Side-chain swaps in a minibinder against an isochorismatase-like protein

The starting design is a helical minibinder of 64 residues, and its target is an isochorismatase-like domain-containing protein from Candidatus Schekmanbacteria. All structures and binding changes here come from computational prediction, and none has been measured.

Target sequence: MKRSSRIINKNDTALVIVDVQEKFYPYVENKDEIKNKIIKLLKTAKLFSIPVVITEHYPKGLGKTIDEIANVIKEIPIIEKVTFSCCGSGDFGFSMKSIGKKEIIVCGIETHICVAQTVFDLLENGFKVFVMADGVSSRNSVDHDIAIERMKTEGAVISTTEAIMYELMENAGTPLFKKFLKLVKD

Starting design: STRRDEDELLRLFERLLESGMSDEEAFDEVARRAKRIFDDNDFPSFLAALAPYAAAVIQERKRR

Predicted complex (target, then binder):
Amino acid sequence: MKRSSRIINKNDTALVIVDVQEKFYPYVENKDEIKNKIIKLLKTAKLFSIPVVITEHYPKGLGKTIDEIANVIKEIPIIEKVTFSCCGSGDFGFSMKSIGKKEIIVCGIETHICVAQTVFDLLENGFKVFVMADGVSSRNSVDHDIAIERMKTEGAVISTTEAIMYELMENAGTPLFKKFLKLVKD
Amino acid sequence: STRRDEDELLRLFERLLESGMSDEEAFDEVARRAKRIFDDNDFPSFLAALAPYAAAVIQERKRR
């Protein structure tokens, strides 16, 4: 039987972390939960050699990506932007083209602004997009909830961190599974 | 009113830049004043608007 194309393919995947910055991060709902999920996604990306890109919106004002995320993997590319959509940045467009992956895991803040606009632009440009519902947030739940529904309606796959982790792992019968289980249980 | 205070704070950012303050210092000063004025709901909303506003002002000044 052929594996469903609805399941994420680790060999064609990249992770994008949107604007999780020091001076704004404290004001989103569920901030500790989304932080912990993003850290799990990063560690999973490291485990499967999945490329990662971080974006920052005007870091001179909003600060840098929070240390707990930025320090998980050294040498993660960081793209500074003043656009809401990451795709409005030429540097981001070049990075995604250089990486050459077709399936994008998206997490970060805010769900209804930079995240949503990035997702819509990625979809417009032929990417398959997996939005981590437990790895995105906004200052209020109405904006977040409606943005999730909009992204779903427009063809993004709405998933969660653990669901994506197990899809990337695919098979418990490999030597990697013990390392994987330690990440899941964190 | 919140709208009047926001407009005054945005103008303050521009004046601080004109006085020779760095981008980061001017942003931090405006944000600090906004935090004293606005409640827990209005301050983050102002901060979300301040960042793209500041970025646009800085870009425009570079063109001059």

The binder meets the target with its second and third helices. On the second, Asp23 and Asp28 form salt bridges with target Lys60 and Lys23, respectively, while Phe27 lies against target Tyr58 and Gly61. On the third, Phe43 and Pro44 rest on target Tyr27, and Ser45 hydrogen-bonds to target Arg139. Leu47, Ala48, Ala51, Pro52, Ala54 and Ala55 then cover a largely nonpolar patch formed by target Phe24, Tyr58, Leu62, Val82 and Phe84. Each mutant is compared with the parent sequence, meaning the best design up to that point.

1. Were the binder to swap Ala55 to Ile, the predicted result would be a loss of binding. Ala55, on the third helix, sits against target Tyr58 and Val82, whereas the mutant cannot be placed reliably on the target. Isoleucine keeps the nonpolar character, so its branched bulk is the likely problem. The swap is dropped.

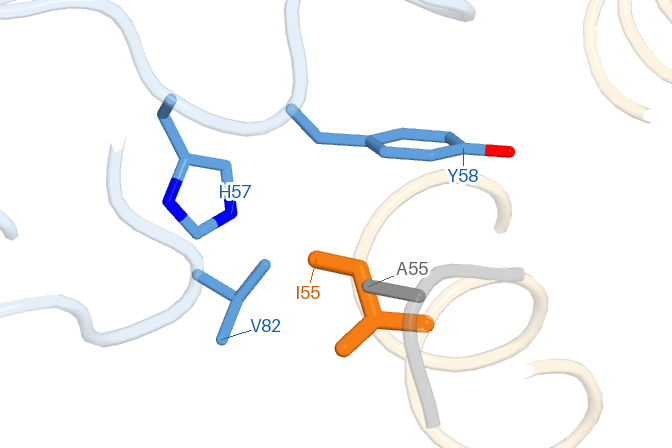
Binder Ala55 to Ile near target His57, Tyr58 and Val82, with the old side chain gray, the new one orange and the target's residues blue. In every panel, a dashed line is a polar contact in that particular model; the text follows the consensus of the predictions, so the two can differ.

2. With Ser45 to Glu and Ala51 to Lys, the modelled complex seems far more loosely bound. The parent's Ser45 hydrogen-bonds to target Arg139 and its Ala51 touches target Leu62, but the mutant has no dependable binding position. A long, charged lysine may fit poorly against leucine, though the two effects cannot be separated. Neither swap is kept.

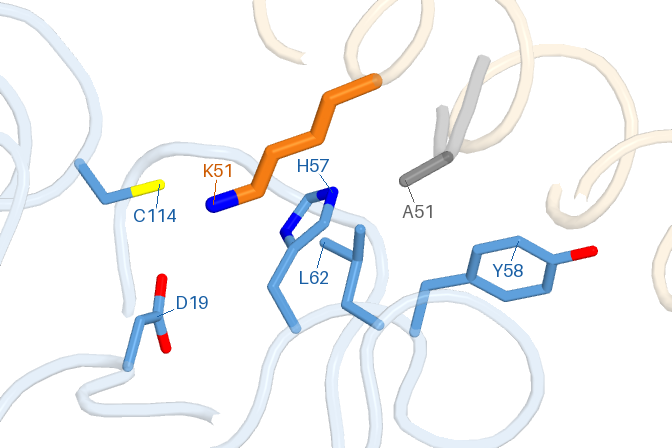
Binder Ala51 to Lys, shown with target Asp19, His57, Tyr58, Leu62 and Cys114.

3. The Ser45 to Asp mutant is predicted to bind the target better. The hydrogen bond to target Arg139 becomes a salt bridge, and binder Leu47 gains contact with target Tyr27. A short acidic side chain seems well placed to meet the positively charged arginine. This mutant becomes the parent sequence.

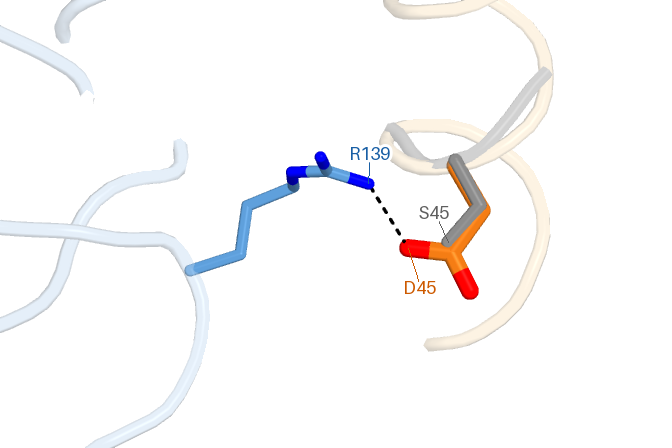
Binder Ser45 to Asp beside target Arg139.

4. The Asp45 to Ala swap compromises predicted affinity for the target. Alanine only grazes target Arg139, so the salt bridge disappears, and binder Leu47 loses its contact with target Tyr27. This supports the inference that the carboxylate is what makes aspartate useful here. Asp45 stays.

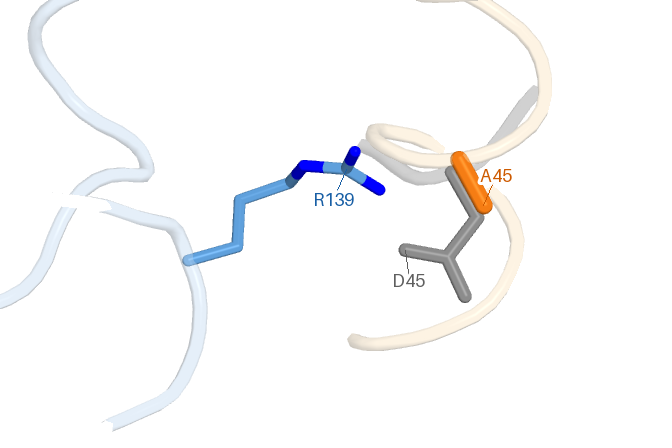
Binder Asp45 to Ala beside target Arg139.

5. Were the binder to swap Asp28 to Lys, the expected result would be a large loss of binding. Asp28, on the second helix, pairs with target Lys23, while the lysine finds no lasting partner. Reversing the charge removes a salt bridge and probably adds repulsion between the two lysines. The parent sequence stands.

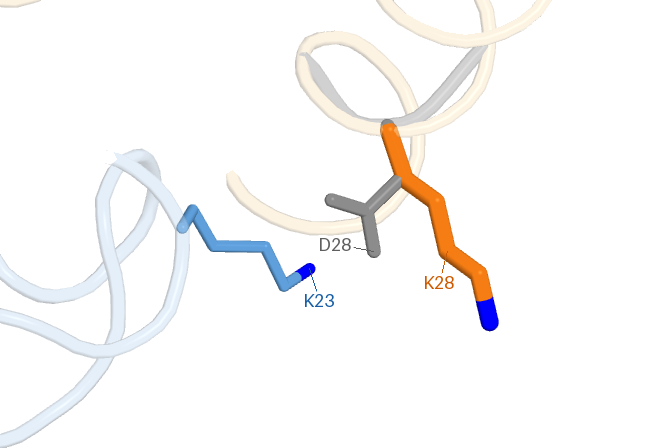
Binder Asp28 to Lys, shown with target Lys23.

6. With Asp23 to Glu, the modelled complex seems more tightly bound. Asp23 touches target Lys60 and forms a salt bridge with it. Glutamate still lies along Lys60, but also leans on target Tyr58 and hydrogen-bonds to it. The extra methylene probably supplies the reach while preserving a negative charge near the lysine. Glu23 joins Asp45 in the parent sequence.

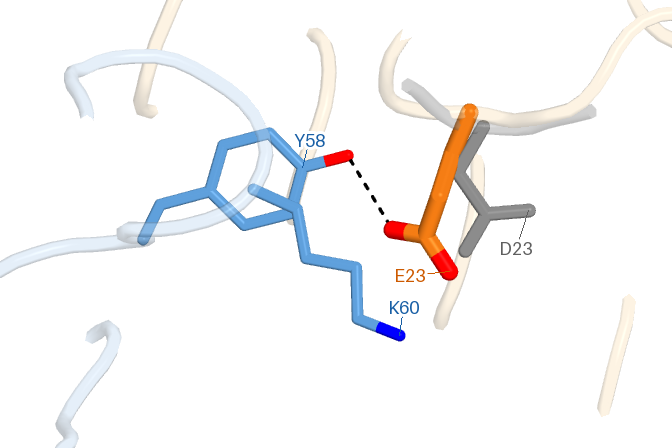
Binder Asp23 to Glu, shown with target Tyr58 and Lys60.

7. The Ala54 to Asp mutant is predicted to bind the target far worse. Ala54, on the third helix, rests against target Tyr58, and with aspartate there the binder's placement becomes uncertain. Burying a carboxylate beside an aromatic ring would cost it the water that stabilizes its charge, which may explain the result. Ala54 is retained.

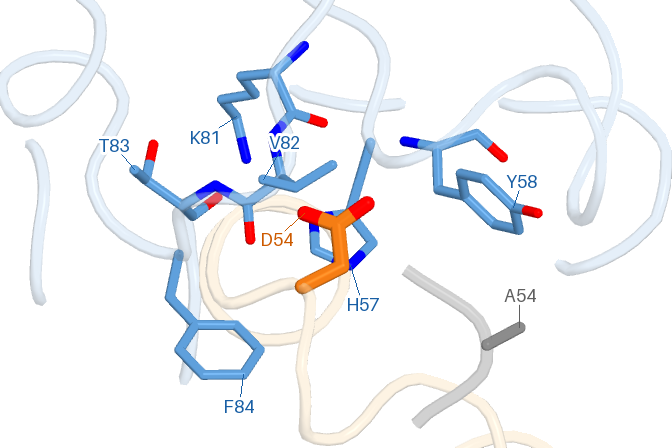
Binder Ala54 to Asp, laid onto the earlier design's pose, with target His57, Tyr58, Lys81, Val82, Thr83 and Phe84.

8. Swapping Phe43 to Trp and Ala54 to Pro severely compromises predicted affinity. In the parent, these residues touch target Tyr27 and Tyr58, respectively, but the mutant settles into no trustworthy arrangement. Proline could distort the third helix and tryptophan could crowd Tyr27, so either or both may be responsible. Both are discarded.

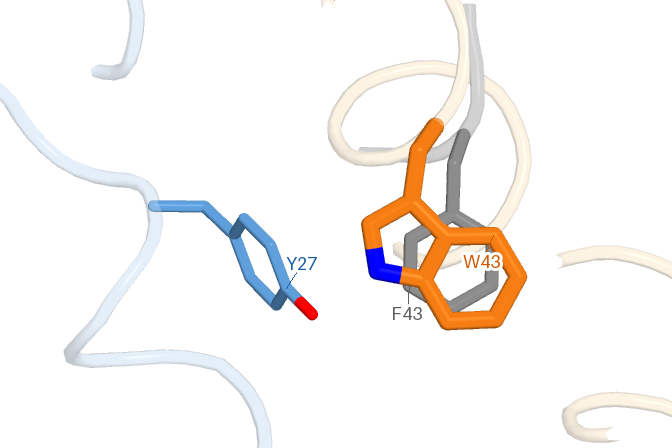
Binder Phe43 to Trp, laid onto the earlier design's pose, beside target Tyr27.

9. Were the binder to swap Asp42 to Gln and Pro44 to Gly, the predicted result would be an improvement in binding. Position 42 has no persistent target contact before or after. Pro44 lies against target Tyr27 and Arg139, while glycine merely brushes these and target Phe24. Binder Asp40 gains contact with Tyr27, and Leu47 loses target Leu62. The contacts do not clearly explain the gain, and neither swap can be credited alone. Both enter the parent sequence.

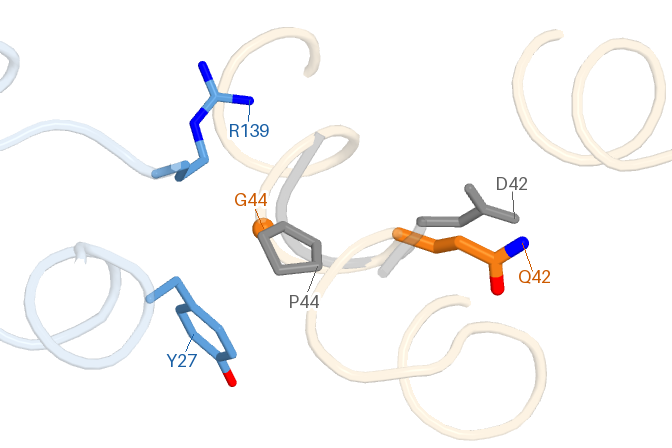
Binder Pro44 to Gly and Asp42 to Gln, shown with target Tyr27 and Arg139.

10. With Phe43 to Val, the modelled complex seems about as tightly bound. Valine keeps the contact with target Tyr27, while binder Asp40 loses that tyrosine and Phe27 picks up target Leu62. An aromatic ring appears unnecessary at position 43, but the swap offers no clear gain, so Phe43 remains.

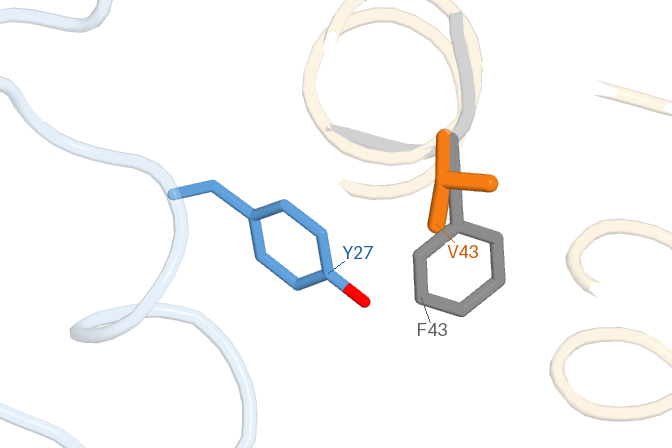
Binder Phe43 to Val beside target Tyr27.

11. The Ala31 to Asp mutant is predicted to bind the target worse. Ala31, on the second helix, has no regular target contact, whereas aspartate forms a salt bridge with target Lys23. Binder Leu47 gains target Lys23 and Leu62 but loses Tyr27. Since binder Asp28 already pairs with that lysine, a second acid may add too little to offset the rearrangement. The swap is set aside.

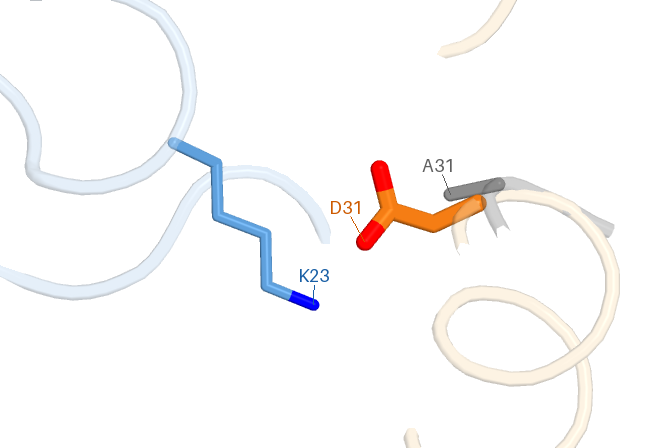
Binder Ala31 to Asp, shown with target Lys23.

12. The Arg3 to Glu swap leaves predicted affinity about the same. Neither side chain at this first-helix position engages the target, which probably explains why reversing the charge matters so little. The parent sequence is unchanged.

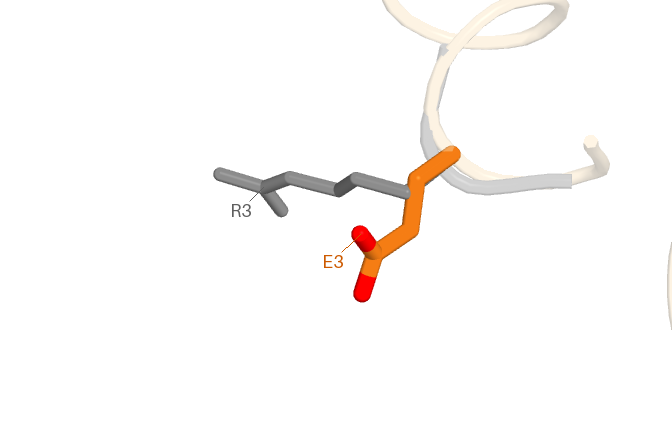
Binder Arg3 to Glu, with no target residue close enough to be drawn.

13. Were the binder to swap Ala51 to Leu, the expected result would be a large loss of binding. Alanine touches target Leu62, yet the larger leucine holds no consistent contact. Binder Leu47 loses target Phe24 and Tyr27, and Asp40 also loses Tyr27. New contacts link binder Phe27 to target Leu62, Pro52 to target Tyr58, and the Asn41 backbone to target Arg139. This reshuffling suggests that extra bulk unseats the third helix, which would also fit the earlier mutant containing Lys51. Ala51 stays.

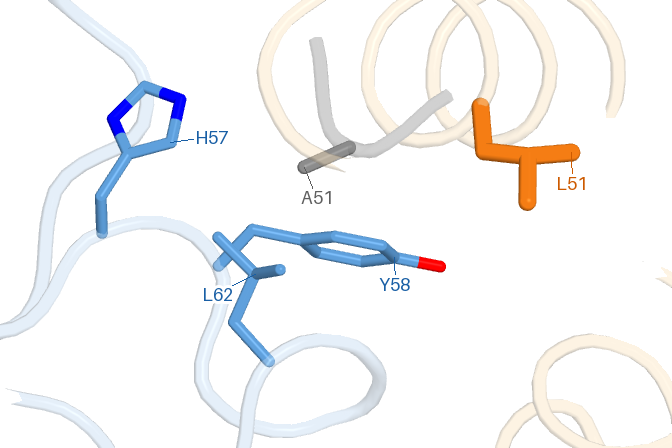
Binder Ala51 to Leu, shown with target His57, Tyr58 and Leu62.

14. With Ala48 to Met, the modelled complex seems far more loosely bound. Methionine keeps alanine's contact with target Phe24 and also reaches target Arg139. The contacts alone do not account for the loss, though a long side chain may crowd this part of the third helix against the target. The swap is not kept.

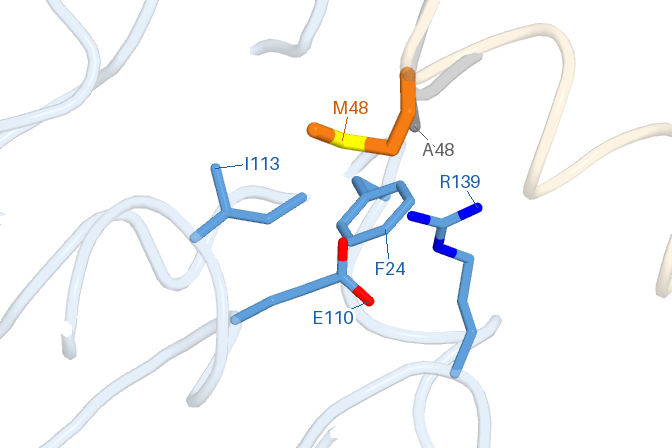
Binder Ala48 to Met among target Phe24, Glu110, Ile113 and Arg139.

15. The Arg63 to Ala mutant is predicted to bind the target about as well. Position 63, at the end of the third helix, stays out of the interface with either residue. Binder Phe27 gains contact with target Leu62, without evident benefit. Arg63 is retained.

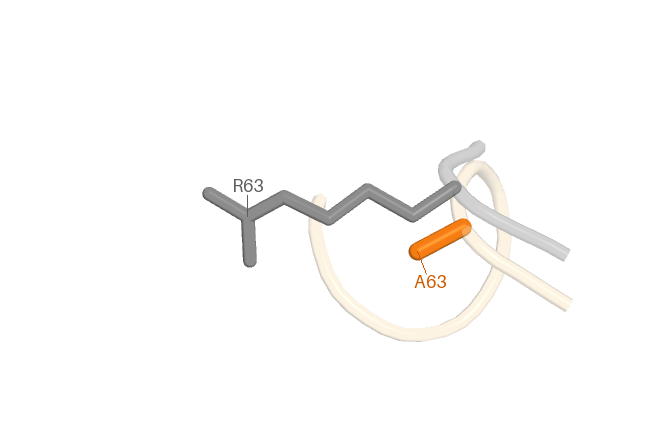
Binder Arg63 to Ala, with no target residue near enough to appear.

The best design is the ninth mutant, which carries Asp23 to Glu, Asp42 to Gln, Pro44 to Gly and Ser45 to Asp. It is predicted to bind far better than the starting design, and its interface is modelled with confidence. In that model, Glu23 makes both a hydrogen bond to target Tyr58 and a salt bridge with target Lys60.

Final design: STRRDEDELLRLFERLLESGMSEEEAFDEVARRAKRIFDDNQFGDFLAALAPYAAAVIQERKRR

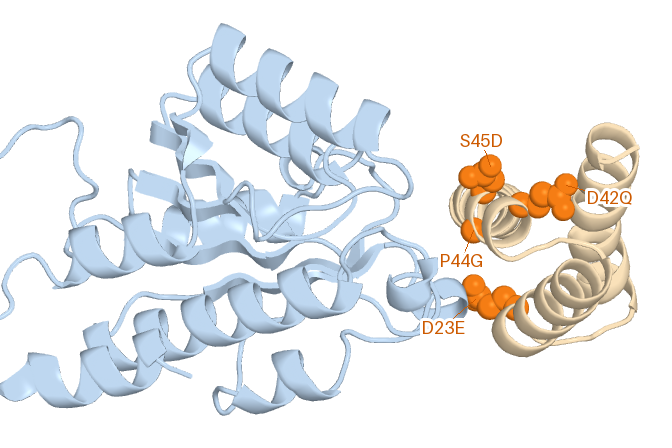
The whole final complex, with the target pale blue, the binder pale orange and the side chains that differ from the start as orange spheres.

Against this target, the predictions favor a close-fitting nonpolar face bordered by well-placed acids. On the binder, they prefer Glu23 for target Tyr58 and Lys60, Asp28 for target Lys23, and Asp45 for target Arg139. Alanine is the best residue tried at binder positions 48, 51, 54 and 55, which face target Phe24, Leu62, Tyr58 and Val82. Binder Phe27, Leu47 and Pro52 supply further nonpolar contact, though none was varied. At position 43, either phenylalanine or valine serves against target Tyr27. Gln42 and Gly44 are favored as a pair, while positions 3 and 63 tolerate the swaps tried.

The predictions argue against added bulk at binder positions 48, 51 and 55, an acid at 54, a positive charge at 28 and removal of the acid at 45. They also caution against valuing a new contact for its own sake, since Asp31 and Met48 each add one and still lower predicted affinity.